# Fitting an antibody to a LysR family regulator

Our target is a LysR family transcriptional regulator from Pseudomonadota, possibly just one domain of it: MTLTELRYIVAVAQERHFGRAARRCFVSQPTLSIAIKKLEEELAVSLFDRSSNDIITTEAGERIVAQARKVLKEAELIRHLANEEQNELEGAFKLGLILRLRHTCCRN

Our starting binder is an antibody Fv: VH: QVQLVQSGAEVKKPGASVKVSCKASGYDDDIPDLHWVRQAPGQRPEWMGWIDLTLFKDKYSQKFQDRVNLTRDTSASTVFMELINLRFEDTAIYYCIRDKDDFPWGQGTLVTVSS VL: EIVLTQSPLSLPVTLGQPASISCRSSQDLVDDDGDIYLNWFQQRPGQSPRRLIYKASERASGVPDRFSGSGSGTDFTLRISRVEAEDIGVYYCMQDLSYPLTFGQGTRLEIK

Predicted starting complex, target first:
């Protein structure tokens, strides 16, 4: 199970259409469909009912998609914390360079 | 009704950077998903990238990926496009766009790069 | 990336006359479900573009019925049945089948 697969099922649940979801995820529709089928097999549940033109999220699918949104949000928090650490380190480094006059950060 | 309101025109020197804001209103949800496009004078629009605040995913055009950064302020429903190391050919109108609700475009932000 | 080629690039017309703009794609714009990912935009002088047509032939909300789109595969046409003064501007086709999103060169519509 990957964050990419979780993005795919969230996108399908929102778009209710595999093609639009694939476009939103920057992949081909077959790539997205195969990945979702593999995830459904891994979880041993059907997330989507594919019996009509409109895709319907199953009852189990609704709960799993809701959890997937939470996982994606927590994963984004990790990236956010890393960026905050990077910005603090860069600020201190730039100030140190100015005080020691060895490297200039002046770029146009 | 969805509205996209962008920050005002900017004049910059070569080598500088610019940060354009786009605020979405009329949404019941907290976070928009937005594309960024620019249009140089007399030219066709050119796609720069996209940010999705639900999937927490972004995508950049290969042409711009080294110079453009898309960020967000979720508390204000605002997305930012930053373009660094500006050149004269970056003079253009920059638009934010949503690809839903009849594909609304922001009003555009003119960025002029001159010495 | 998908290349869109418009013709003509300049289109002078007489008020009340029909106008027709062509767009040719470097590849099919149809997904596995049969949806066509071609759009037409109008950009009036000094304004942001406005979508006129999506899915090659569907009028966007609020677009007058004198605008129509047709085509399939790689060849698409925007038609204006009776050109009015407010129709002056530049018209772009755009594909959203794959990224990057790409636009045609534009067709400048002018009144003779």
């Amino acid at each position: 199970m990957t964050l990419t697969e979780l993005r795919y099922i969230v996108a399908v649940a929102q778009e209710r259409h595999f093609g639009r979801a694939a476009r939103r995820c920057f992949v081909s529709q077959p790539t997205l469909s195969i990945a979702i089928k593999k995830l459904e097999e891994e979880l041993a549940v059907s997330l989507f009912d594919r019996s009509s033109n409109d895709i319907i999220t199953t009852e189990a699918g609704e709960r799993i998609v809701a959890q997937a949104r939470k996982v994606l949000k927590e994963a984004e928090l990790i990236r956010h914390l890393a960026n905050e650490e990077q910005n603090e380190l860069e600020g201190a480094f730039k100030l140190g360079l100015i005080l020691r006059l060895r490297h200039t950060c002046c770029r146009n | 009704q969805v509205q996209l309101v962008q920050s005002g025109a900017e004049v910059k020197k070569p080598g500088a950077s610019v940060k354009v804001s786009c605020k979405a209103s009329g949404y019941d949800d907290d976070i928009p998903d937005l594309h960024w496009v620019r249009q140089a004078p007399g030219q066709r629009p050119e796609w720069m990238g996209w940010i999705d605040l639900t999937l927490f995913k972004d995508k950049y055009s290969q042409k711009f990926q080294d110079r453009v950064n898309l960020t967000r302020d979720t508390s204000a429903s605002t997305v930012f496009m930053e373009l660094i190391n500006l050149r004269f050919e970056d003079t253009a109108i920059y638009y934010c766009i949503r690809d839903k609700d009849d594909f609304p475009w922001g009003q555009g932000t003119l960025v002029t790069v001159s010495s | 990336e998908i290349v869109l080629t418009q013709s003509p690039l300049s289109l002078p017309v007489t008020l009340g006359q029909p106008a027709s703009i062509s767009c040719r794609s470097s590849q099919d714009l149809v997904d596995d479900d049969g949806d066509i990912y071609l759009n037409w935009f109008q950009q009036r002088p000094g304004q942001s573009p406005r979508r006129l047509i999506y899915k090659a032939s569907e009028r966007a909300s609020g677009v007058p019925d004198r605008f129509s789109g047709s085509g399939s595969g790689t060849d698409f046409t925007l038609r204006i049945s009776r050109v009015e003064a407010e129709d002056i501007g530049v018209y772009y086709c755009m594909q959203d089948l794959s990224y990057p999103l790409t636009f045609g060169q534009g067709t400048r519509l002018e009144i003779k």

The site is mostly helical. It takes in target residues between R7 and F26, including loop residues H17 and F26, a stretch from R69 to H80, and another from L95 onward.

I label antibody residues HC for heavy chain or LC for light chain, numbered sequentially along each. Unlabelled residues are the target's. Every structure and outcome here is computed, and none is measured.

## The antibody's loops

We begin without a reliable pose. For HC F56E with LC D32Y, predicted binding is lower than at the start. An aromatic ring becomes an acid in CDR-H2, and the reverse happens in CDR-L1. The mutant has no reliable pose either, so contacts cannot tell us why.

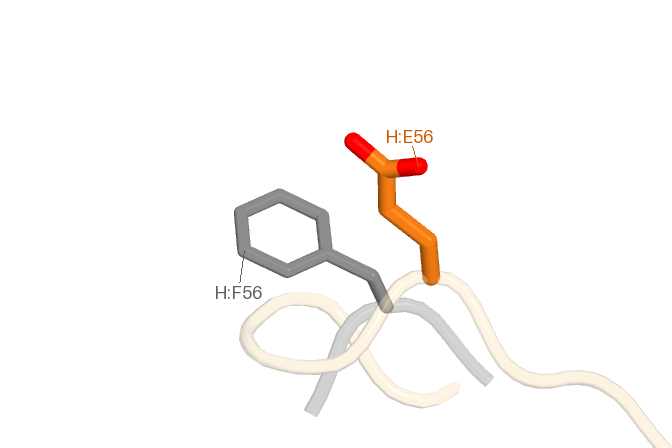
HC F56E, with the old binder laid onto the new pose, old side chain gray and new orange; target residues, blue in these close-ups, are too distant to draw here. Throughout, dashed lines are the polar contacts of just the one model drawn; some don't hold up in repeat predictions, and the text doesn't count them.

LC D31H with LC D35N, against the starting design, is predicted to be weaker. CDR-L1 loses two negative charges, and the placement stays uncertain.

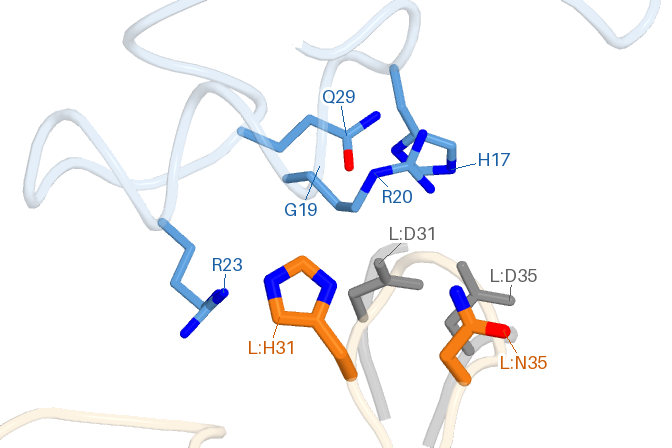
LC D31H and LC D35N, with target H17, G19, R20, R23 and Q29.

If I sum up the prediction for HC T54V with HC K100Q in a word, it's worse. We remove a hydroxyl from CDR-H2 and a positive charge from CDR-H3, with no dependable contacts to interpret.

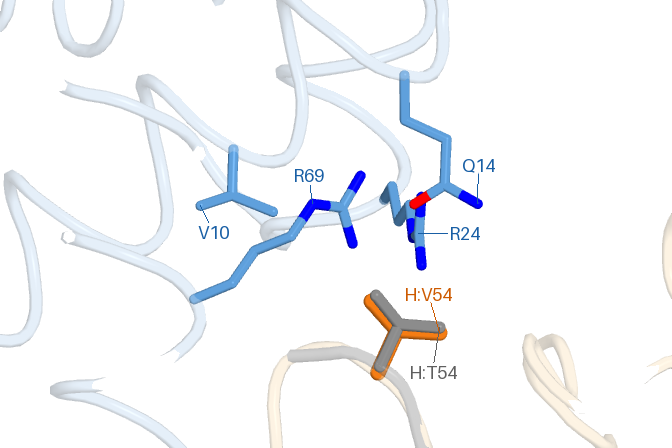
HC T54V, with target V10, Q14, R24 and R69.

## CDR-H2 and the light-chain loops

For HC L55W, computed binding is lower. Tryptophan is much bulkier than leucine, but without a settled pose I cannot say whether size is the cause.

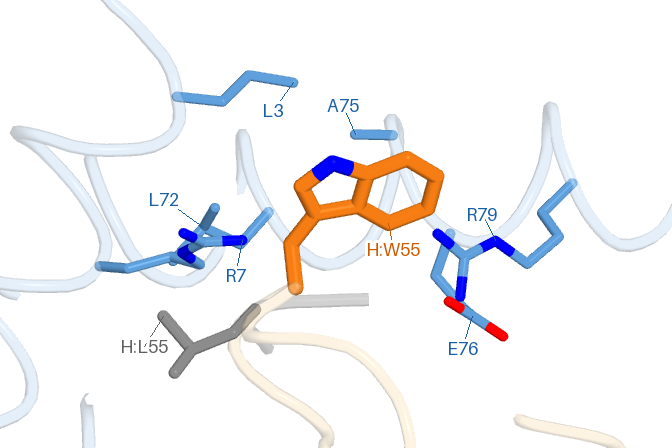
HC L55W, with the old binder laid onto the new pose, near target L3, R7, L72, A75, E76 and R79.

Next to the start, HC D52I, HC T54W and LC D32P together are predicted to be weaker. These replacements trade polar side chains for less polar ones, and the docking remains unresolved.

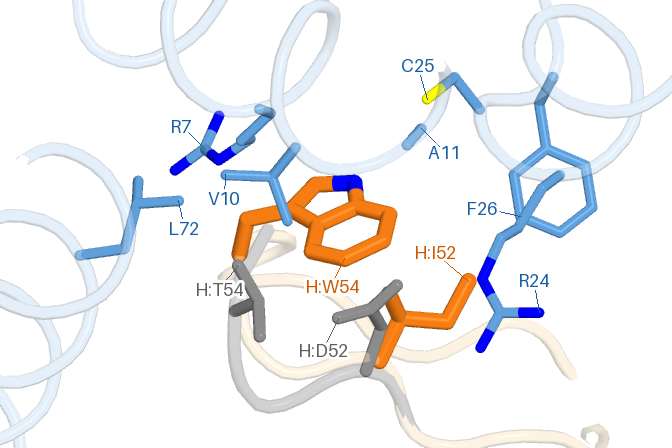
HC T54W and HC D52I, with the old binder laid onto the new pose, near target R7, V10, A11, R24, C25, F26 and L72.

My word for LC D32N with LC D33W, going by the model, is worse. Two acids leave CDR-L1, and again no trustworthy pose offers an explanation.

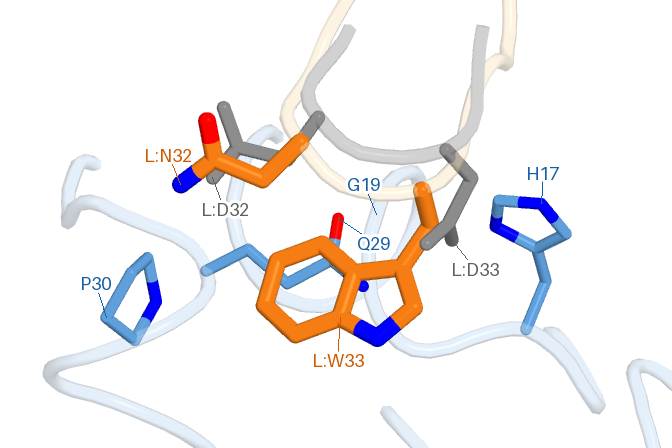
LC D33W and LC D32N, with target H17, G19, Q29 and P30.

For HC K57L, predicted binding is far higher, and this becomes the best design so far. We now have a credible pose, with the CDR-H2 leucine against R7, C25 and F26. I infer that lysine's charge is unwelcome beside R7, whereas leucine suits the nonpolar cysteine, the aromatic ring and the hydrocarbon part of the arginine.

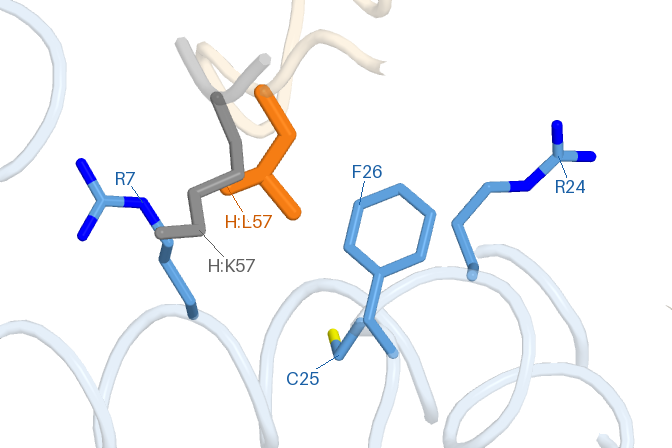
HC K57L, with target R7, R24, C25 and F26.

LC D35R with LC Y99I, against that design, is predicted to be stronger, so we carry both forward. LC 35 gives up a hydrogen bond to H17 and puts a positive charge near R20. LC 99, in CDR-L3, loses its contact with F26.

The pose shifts: LC Y37 moves its hydrogen bond from R23 to R20, HC W50 leaves R24, and HC L57 leaves F26. These contacts do not explain the gain, and neither replacement can claim it alone.

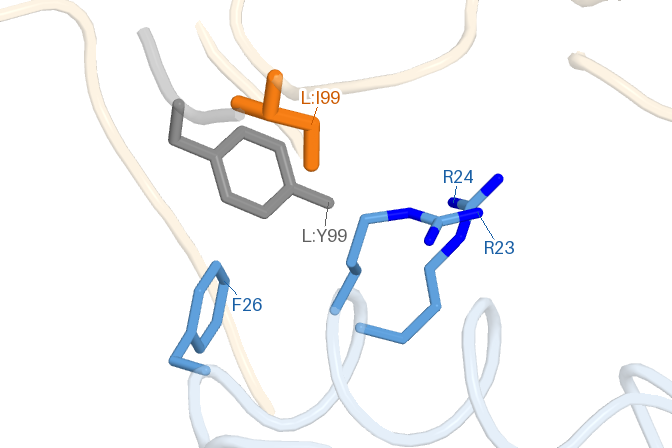
LC Y99I, with target R23, R24 and F26.

In a word, the prediction for HC F56Y is worse, so phenylalanine stays. Both rings lie against L72, K73 and E76. Elsewhere, HC D52 swaps a hydrogen bond to Q14 for a salt bridge with R24, and HC L55 gains contact with R24. HC K100 loses both its salt bridge to E15 and its unfavorable closeness to R24. This mixed exchange gives no clear reason for the drop.

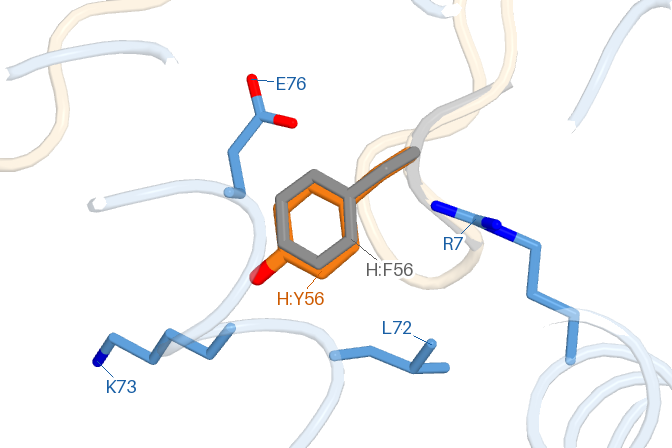
HC F56Y, with target R7, L72, K73 and E76.

## Around the target's R20, R23 and R24

For HC D52N with LC R35Y, modelled binding is far lower than for the best design so far. The asparagine fails to keep the aspartate's hydrogen bond to Q14. The tyrosine removes the like-charge pairing with R20 but only grazes that residue. The binder shifts, losing the contact of HC L57 with C25 and of HC K100 with E15 and R24. The acid at HC 52 may help hold the pose, though this mutant cannot isolate it.

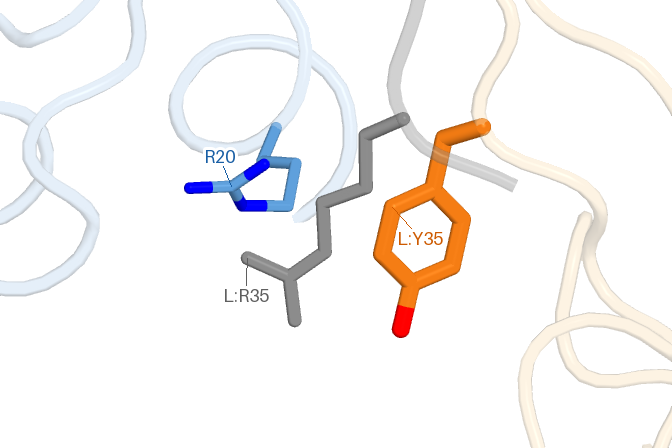
LC R35Y, with target R20.

HC K59N, LC D31L and LC L97I, against the best design so far, are predicted to be far weaker. HC 59 loses its packing on F26. LC 31 trades a salt bridge with R23 for nonpolar contact with G19 and R20. LC 97 loses a backbone hydrogen bond and most of its packing with R23.

In the shifted pose, salt bridges form from HC D52 to R24, HC D99 to R23 and LC D33 to R20, while the links to Q14 and E15 disappear. New salt bridges apparently cannot make up for the losses.

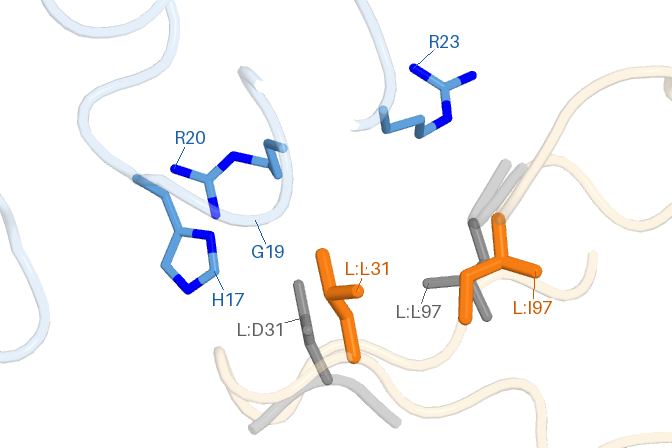
LC D31L and LC L97I, with target H17, G19, R20 and R23.

Summing up HC D58E with LC L97Y, the computed verdict is worse, and we keep neither. The aspartate only brushes F26 and R102; the longer glutamate reaches a salt bridge with R79 but also approaches the like-charged E76. The tyrosine gives up leucine's packing and backbone hydrogen bond at R23.

As the pose moves, HC D52 leaves Q14 and replaces HC D33 as the partner of R24. HC L55 gains R24, HC Y60 bonds to R102, and HC L57 leaves C25. Both replacements at LC 97 loosen the hold on R23, suggesting that leucine's shape fits there.

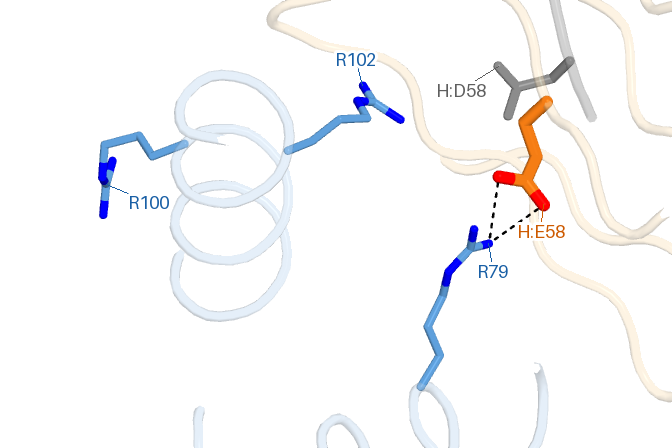
HC D58E, with target R79, R100 and R102.

## The target helix from R69 to H80

For HC T54I, HC F56Y and HC D99A together, predicted binding is higher, making this the best design so far. Isoleucine keeps threonine's contact with R69 and adds Q14, plausibly through its larger nonpolar surface. Tyrosine keeps the packing on L72, K73 and E76, while alanine gives up a salt bridge to R24.

The pose shifts, and R24 also loses HC D33 but gains HC L55 and a salt bridge from HC D52, which leaves Q14. HC T74 meets H80, and HC L57 leaves C25. Since HC F56Y alone is predicted to hurt, the credit belongs to the combination.

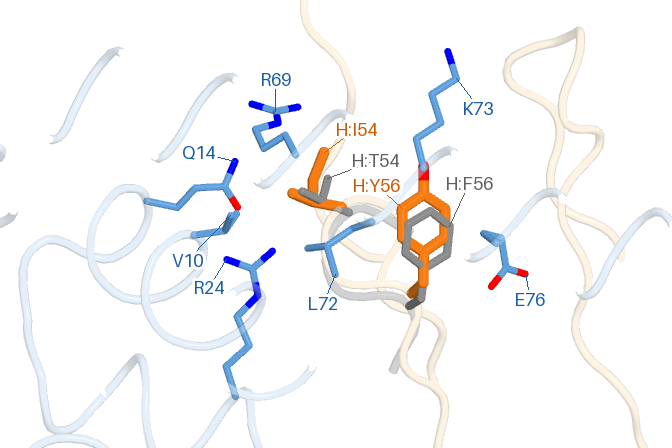
HC F56Y and HC T54I, with target V10, Q14, R24, R69, L72, K73 and E76.

HC I54L, HC Y56F and LC R35D, against that design, are predicted to be far weaker. Leucine adds V10 to its neighbors Q14 and R69, phenylalanine keeps the ring's contacts, and aspartate removes the like charge near R20 without finding a steady partner.

That sounds harmless, but HC T74 loses H80, LC D31 loses its salt bridge to R20, and the hydrogen bond to H17 passes from LC D32 to LC D33. The cost may lie in these indirect changes.

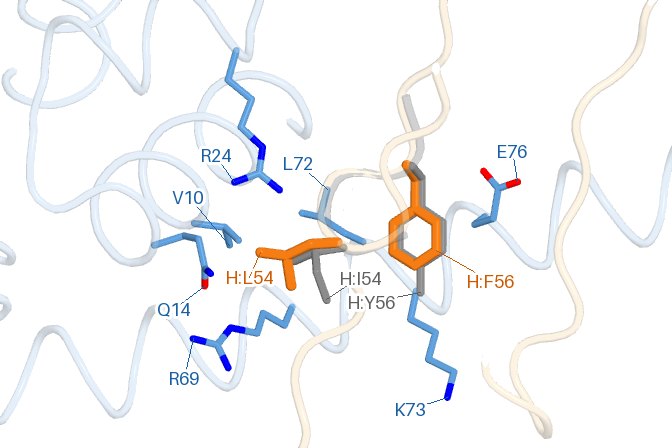
HC I54L and HC Y56F, with target V10, Q14, R24, R69, L72, K73 and E76.

If I sum up the prediction for HC Y56R with LC Y37I, it's far worse. Arginine keeps the packing on L72, K73 and E76 and adds a salt bridge to E76. Isoleucine, lacking a hydroxyl, loses the hydrogen bond that LC Y37 makes to R23 in the best design so far. LC D31 also loses its salt bridges to R20 and R23, and H17 again switches from LC D32 to LC D33. I suspect the disrupted light-chain network outweighs the new charge pair.

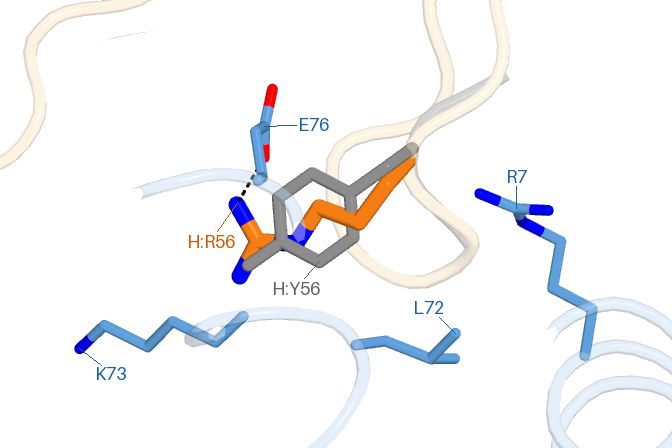
HC Y56R, with target R7, L72, K73 and E76.

## The whole interface

The overall best carries HC T54I, HC F56Y, HC K57L, HC D99A, LC D35R and LC Y99I. It has a confidently modelled interface and far better predicted binding than the start.

Here is its sequence: VH: QVQLVQSGAEVKKPGASVKVSCKASGYDDDIPDLHWVRQAPGQRPEWMGWIDLILYLDKYSQKFQDRVNLTRDTSASTVFMELINLRFEDTAIYYCIRAKDDFPWGQGTLVTVSS VL: EIVLTQSPLSLPVTLGQPASISCRSSQDLVDDDGRIYLNWFQQRPGQSPRRLIYKASERASGVPDRFSGSGSGTDFTLRISRVEAEDIGVYYCMQDLSIPLTFGQGTRLEIK

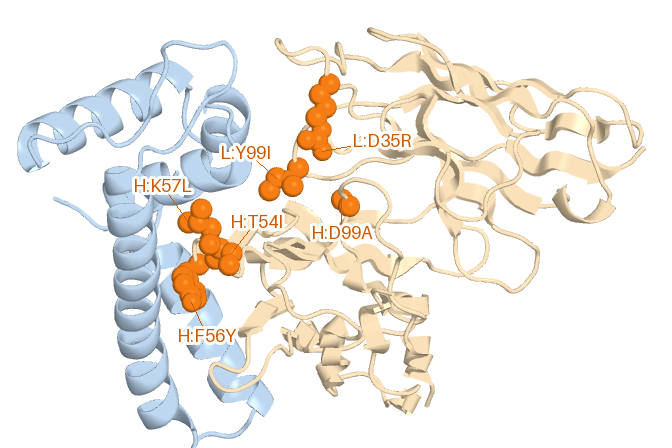
The whole complex, target pale blue and binder pale orange, with side chains that differ from the start as orange spheres.

So what does this target want? The predictions favor a largely nonpolar CDR-H2. Leucine at HC 57, beside R7, is the only gain shown by a single replacement. HC L55 rests on R7, V10, A11 and R24, and HC I54 on Q14 and R69. A ring at HC 56 covers L72, K73 and E76, with the choice of ring apparently depending on context. HC W50, HC K59 and LC I99 surround F26.

They also favor acids and hydrogen-bonding groups facing the target's arginines: HC D52 at R24, LC D31 at R20 and R23, LC D33 at R20, and LC Y37 at R23, where LC L97 also packs. Most of this evidence comes from combined replacements, and LC R35 beside R20 remains an unexplained exception. HC framework contacts with L77, H80, L95, R102 and H103 extend the interface but are untested.

The predictions argue against lysine at HC 57, stripping the acids from HC 52 or LC 31 to 33, and loosening the hold on R23. An extra salt bridge is no guarantee of better predicted binding when contacts elsewhere give way.